Editing a nanobody against a DUF2622 domain-containing protein

The target is a DUF2622 domain-containing protein from Pseudomonadota.

Target sequence: MANFTVRVELHNASSNDYENLHERMEAADFSRTITTTSGEVYHLPNAEYSYSGNKTIEYVRDLARDTAKRVKPNPAILVTKSDGTRRWSGLDED

Starting nanobody, numbered sequentially along the chain: EVQLVESGGGVVQPGGSLRLSCVASRITYRLKTMAWYRQTPGNQRDWLATILLDGDTYYADSVKGRFTVSRDNAKNTVYLQMNSLRPEDTALYYCRDSEHQYWGQGTLVTVSS

All structures and outcomes here come from computer prediction, and none was measured at the bench.

1. The first variant was T50→Y, in CDR2 of the starting nanobody, which served as the initial reference (the best design so far). T50 rested against target A27 and hydrogen-bonded to its backbone. Computed binding went down sharply. The variant had no reliable predicted pose, so its contacts could not be read. With the neighbouring side chains as they stood, there may have been too little room for a tyrosine ring.

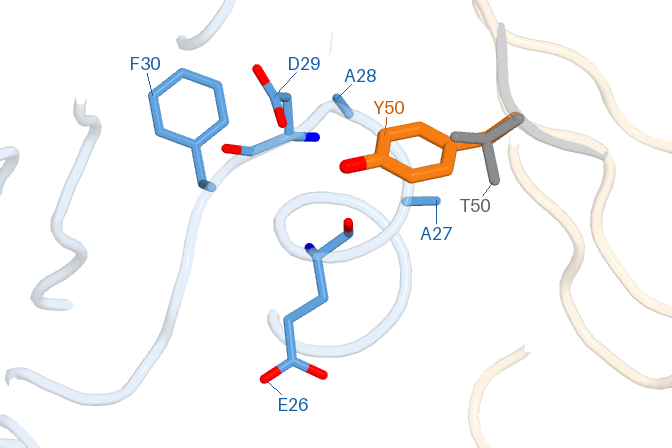
T50→Y overlaid on the reference pose near target A27, A28 and D29, with the old side chain in gray, the new one in orange and target residues in blue. Dashes in these pictures mark polar contacts in a single prediction; the description keeps to bonds found in a majority of the models.

2. T57→S changed a CDR2 residue that hydrogen-bonded to target R70 through its own backbone. This variant underperformed the reference in silico. Serine made the same bond, so the contacts did not explain the drop. Threonine's branched side chain favors an extended backbone and may have helped hold this stretch in shape.

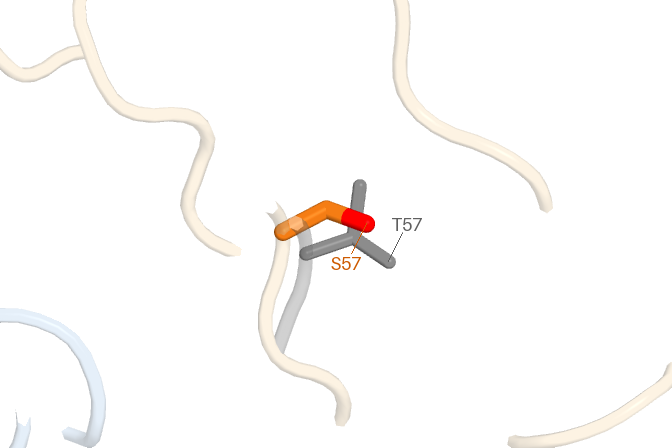
T57→S in close-up, with no target residue near enough to be drawn.

3. Y58→E replaced a CDR2 tyrosine that hydrogen-bonded to target R24 and lay against R24, A27, A28 and R70. The result was a large fall in computed binding, and the complex could not be placed with confidence. An acid might seem a natural partner for two arginines, but the site also included two nonpolar alanines. Partly burying a negative charge there probably cost more than it returned.

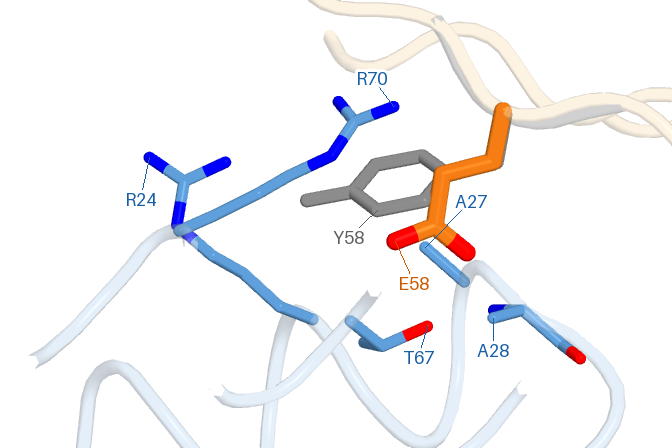
Y58→E overlaid on the reference pose, with target R24, A27, A28, T67 and R70.

4. With T50→L, a purely hydrophobic side chain replaced the threonine that touched target A27 and bonded to its backbone. In silico, it underperformed by a wide margin. No dependable pose emerged. Leucine has no hydroxyl to donate that bond, and like tyrosine it may have been too bulky for the space then available.

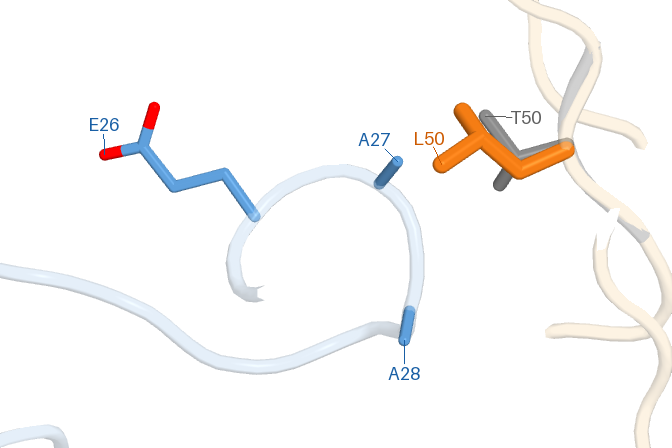
T50→L overlaid on the reference pose beside target E26, A27 and A28.

5. D56→E lengthened the CDR2 acid that formed salt bridges with target R24 and R70. Computed binding dropped steeply, leaving the docking uncertain. Since the charge was unchanged, geometry was the likely problem: one more methylene moves the carboxylate outward and adds flexibility, which could spoil its fit between two arginines.

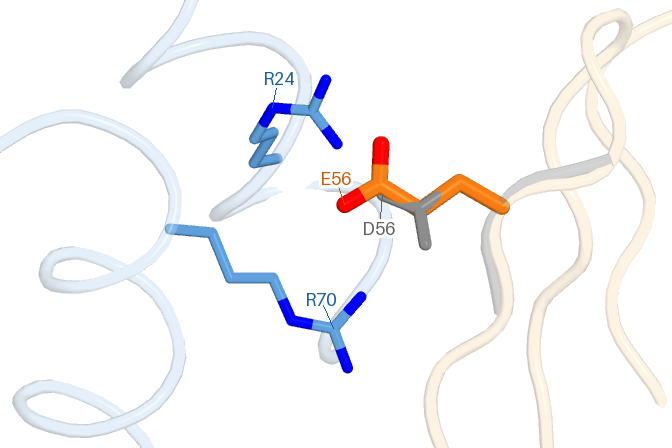
D56→E overlaid on the reference pose with target R24 and R70.

6. Y58→Q put a neutral amide in place of the ring that covered target R24, A27, A28 and R70 and hydrogen-bonded to R24. Computed binding went up, and this variant became the reference. Q58 hydrogen-bonded to target T67 and sat against T67 and R70, while the binder as a whole shifted. Binder T33 gained contact and a hydrogen bond with target E23, and binder Y37 switched its hydrogen bond from target D29 to the A27 backbone. Binder W47 lost touch with D29, and T50 lost its bond to A27. Glutamine is about the size of the glutamate tried earlier, which suggests that being neutral and able to donate a hydrogen bond mattered, though the new seating may also have contributed.

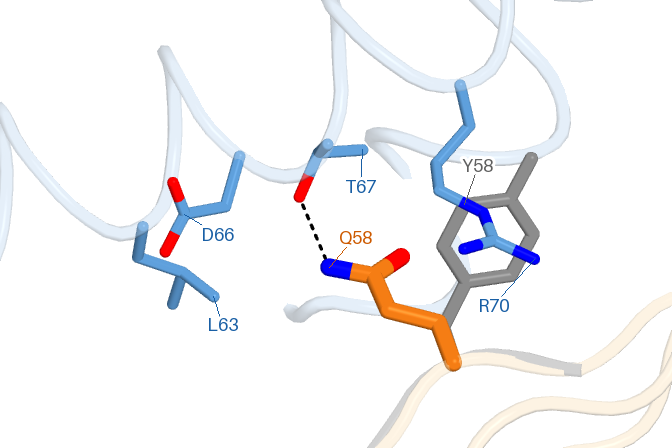
Y58→Q with the old binder overlaid on the new pose, near target L63, D66, T67 and R70.

7. R96→Q, on the reference now carrying Q58, removed the charge from a CDR3 residue that formed a salt bridge with target D29. The variant fell far short of the reference in silico and gave no trustworthy pose. Glutamine is shorter than arginine and cannot form an ion pair, so this arrangement probably relied on the bridge to D29.

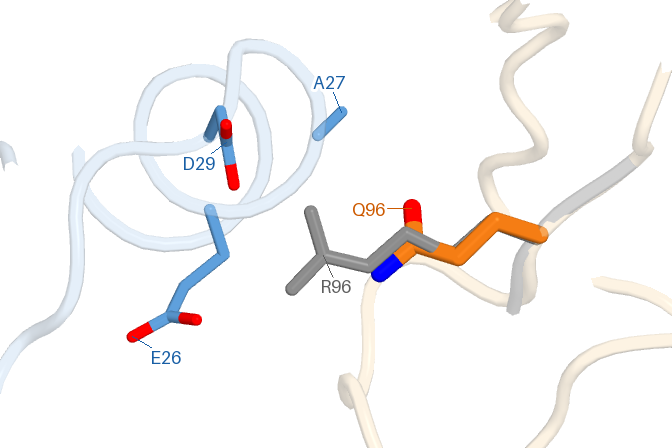
R96→Q overlaid on the reference pose near target E26, A27 and D29.

8. Next came L52→P, at a CDR2 leucine that leaned on target R24. Computed binding went down heavily, and the binder's position was unresolved. Proline cannot reach as far as leucine, and it restricts the backbone and removes an amide hydrogen. It may have both given up the contact and distorted the loop carrying binder D56 and Q58.

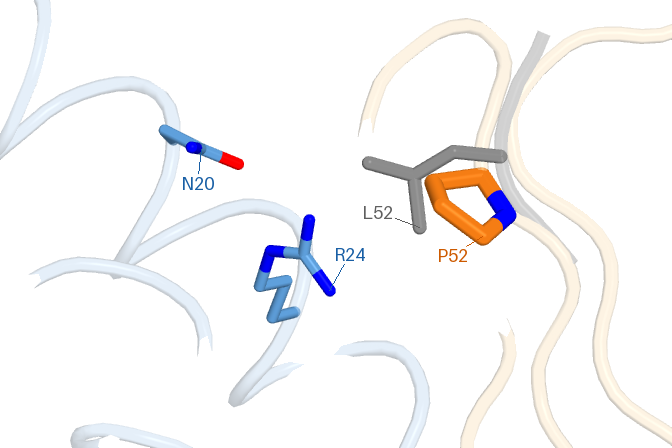
L52→P overlaid on the reference pose beside target N20 and R24.

9. L52→F exchanged the same leucine, in contact with target R24, for an aromatic residue. It underperformed badly in silico, again without a credible pose. Aromatic rings often stack well on arginine, but hydrophobicity alone was apparently not enough here. A rigid, wider side chain probably fitted less well against the target helix.

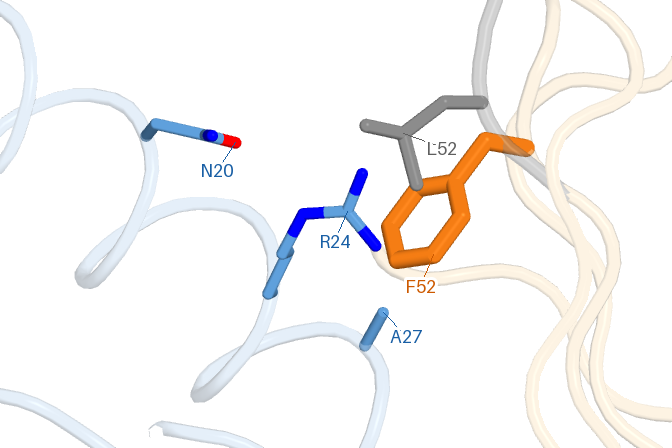
L52→F shown with target N20, R24 and A27.

10. E99→K reversed the charge of a CDR3 residue that had no consistent contact with the target. The variant outperformed the reference in silico and replaced it. K99 formed a salt bridge with target E26. This face of the helix carries both E23 and E26, so the edit plausibly removed some repulsion as well as adding an ion pair. The reference now held Q58 and K99.

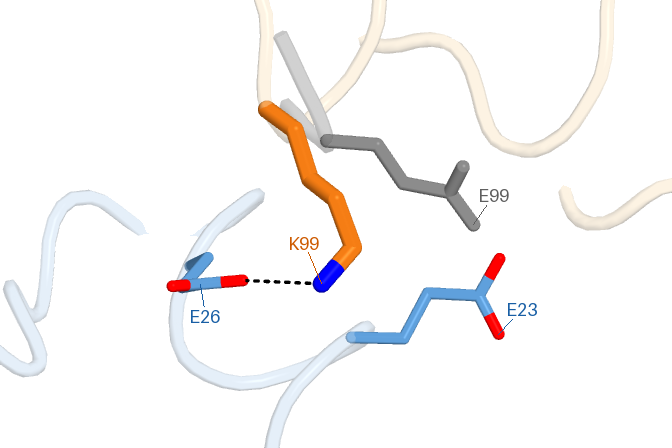
E99→K shown with target E23 and E26.

11. T33→R enlarged a CDR1 residue that touched target E23 and hydrogen-bonded to it. A large loss of computed binding followed. Locally the arginine looked well placed, with salt bridges to target E23 and E26, a hydrogen bond to the E23 backbone and contact with A27. Elsewhere, binder Y37, W47 and T50 returned to their starting contacts with target D29 and A27. Y37 gave up its bond to the A27 backbone, and binder Q44 lost its bonds to the backbone of target S52 and N54. The long side chain may have disturbed the overall fit or competed with binder K99 for E26. Extra salt bridges did not guarantee a better prediction.

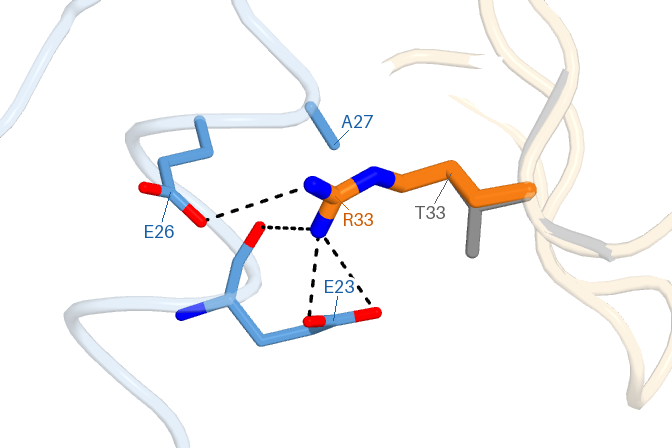
T33→R with the old binder overlaid on the new pose, near target E23, E26 and A27.

12. In S98→Y, a ring replaced the small CDR3 serine lying against target A27. Computed binding went down a long way, and no pose could be assigned with confidence. Alanine's short side chain lets a partner come very close to the helix, so there was probably little clearance for tyrosine at this position.

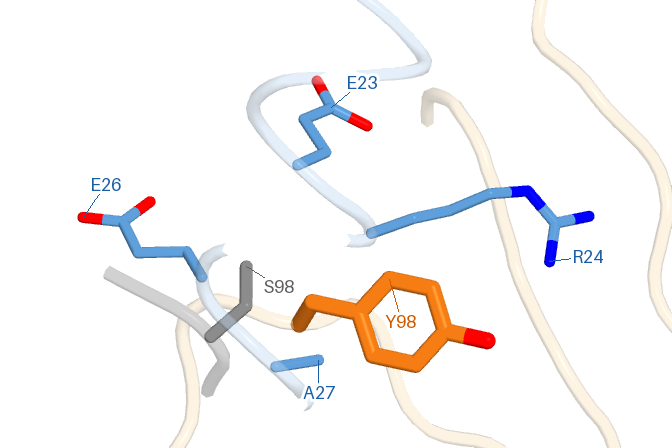
S98→Y shown with target E23, R24, E26 and A27.

13. T50→Y was tried again, this time on the reference with Q58 and K99, where T50 touched target A27 without hydrogen-bonding to it. It outperformed strongly in silico and became the new reference. Y50 hydrogen-bonded to target R24 and lay across R24, A27 and A28. Binder Y37 moved its hydrogen bond from the A27 backbone to target D29, while binder W47 picked up a bond to that backbone and contact with D29. Binder Q44 lost its bond to the target S52 backbone, and D56 lost its salt bridge to R70. The contrast with the first variant is instructive: Y50 took over much of what Y58 had originally touched, so the two rings probably competed for one patch until Y58→Q freed it. That remains an inference, because K99 was also new to the background.

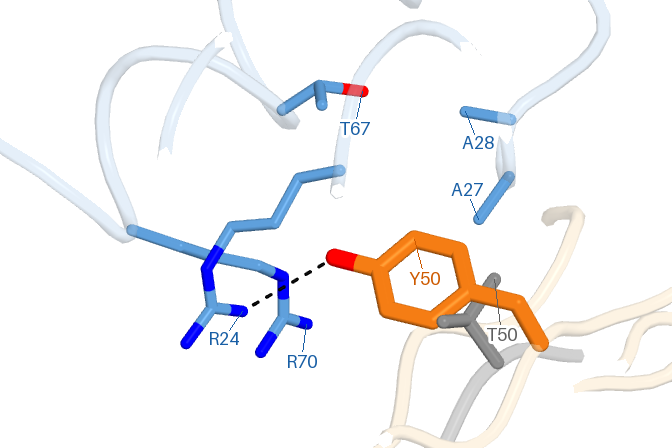
T50→Y shown with target R24, A27, A28, T67 and R70.

14. L52→Y was made on the reference with Y50, Q58 and K99, in which the leucine touched both target E23 and R24. Computed binding was much lower, and the predicted placement was unreliable. A hydroxyl that could in principle bond to either residue did not make a ring acceptable. Together with proline and phenylalanine, this pointed to a site that suited leucine's size and shape.

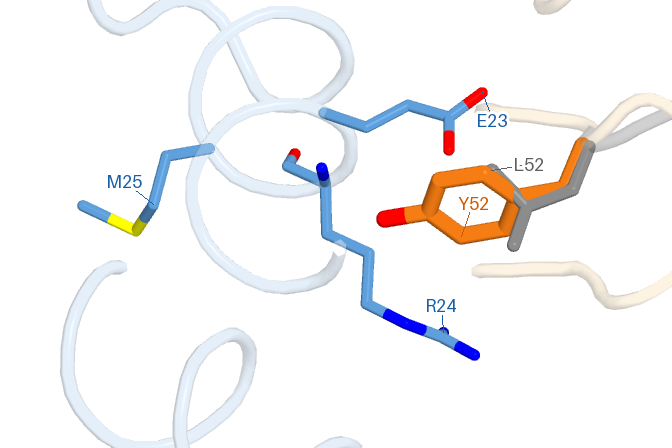
L52→Y overlaid on the reference pose near target E23, R24 and M25.

15. Q58→H altered the glutamine that hydrogen-bonded to target T67 and rested on T67 and R70. Computed binding was essentially unchanged, and the reference kept Q58. Histidine lacked the hydrogen bond but touched target D66 as well as T67 and R70. The broader contact may have offset the lost bond, suggesting that a mid-sized, largely neutral polar side chain mattered more than that particular bond.

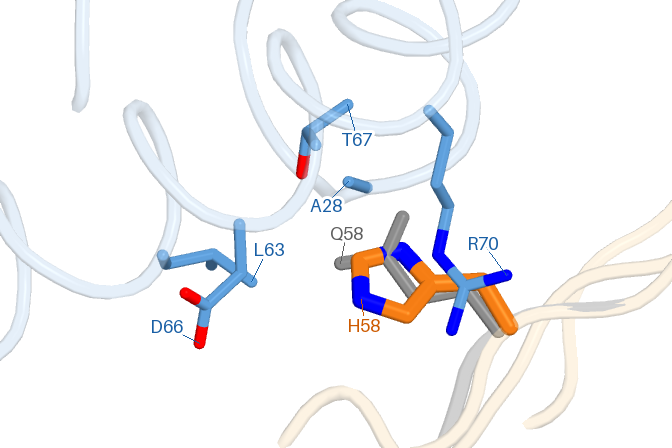
Q58→H shown with target L63, D66, T67 and R70.

16. S98→K placed a long, positive side chain where serine met target A27. This variant underperformed the reference in silico. Lysine kept the A27 contact and added a salt bridge to target D29, so the contacts alone did not account for the decline. As with tyrosine, bulk may have been the cost, softened here by lysine's flexibility.

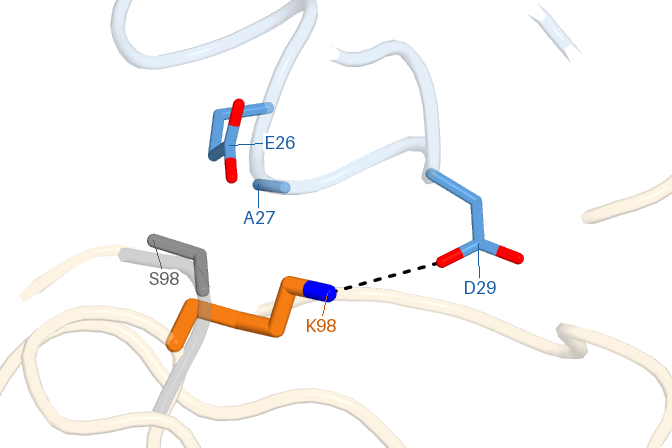
S98→K shown with target E26, A27 and D29.

The best design overall was variant 13, carrying T50→Y + Y58→Q + E99→K. It far outperformed the starting nanobody in silico, and its interface was predicted with confidence.

Final sequence: EVQLVESGGGVVQPGGSLRLSCVASRITYRLKTMAWYRQTPGNQRDWLAYILLDGDTQYADSVKGRFTVSRDNAKNTVYLQMNSLRPEDTALYYCRDSKHQYWGQGTLVTVSS

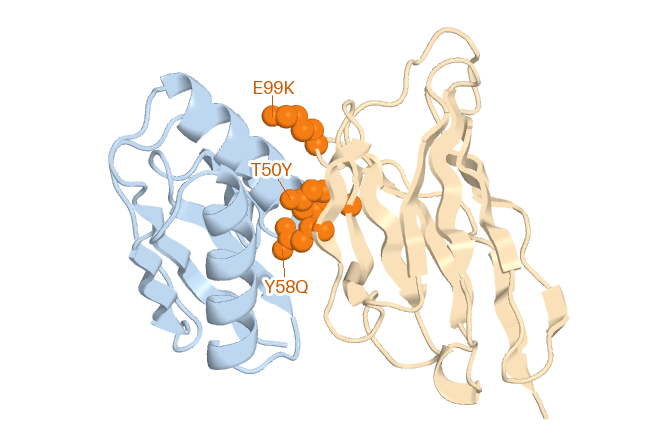
The whole final complex, with the target in pale blue, the binder in pale orange and the side chains that differ from the start as orange spheres.

For this target, the predictions favored one tyrosine covering target R24, A27 and A28, best supplied from binder position 50, with glutamine or histidine at 58 facing target T67 and R70. Around that centre, they favored a short acid at binder 56 for target R24, lysine at 99 for target E26, and leucine at 52 against target E23 and R24. Small residues did best at binder 33 (threonine, by target E23) and 98 (serine, by target A27), and threonine was preferred to serine at 57. Arginine was favored over glutamine at 96, although its bridge to target D29 was not among the final contacts.

The framework also carried part of the final interface, though no edit tested it. Binder Y37 bonded to target D29, W47 met A27, A28, D29 and L63, Q44 reached M1, G53 and N54, and D46 paired with K55.

The predictions argued against tyrosines at both binder positions 50 and 58, glutamate at 56 or 58, proline or aromatics at 52, and large side chains at 33 or 98, even ones that added salt bridges.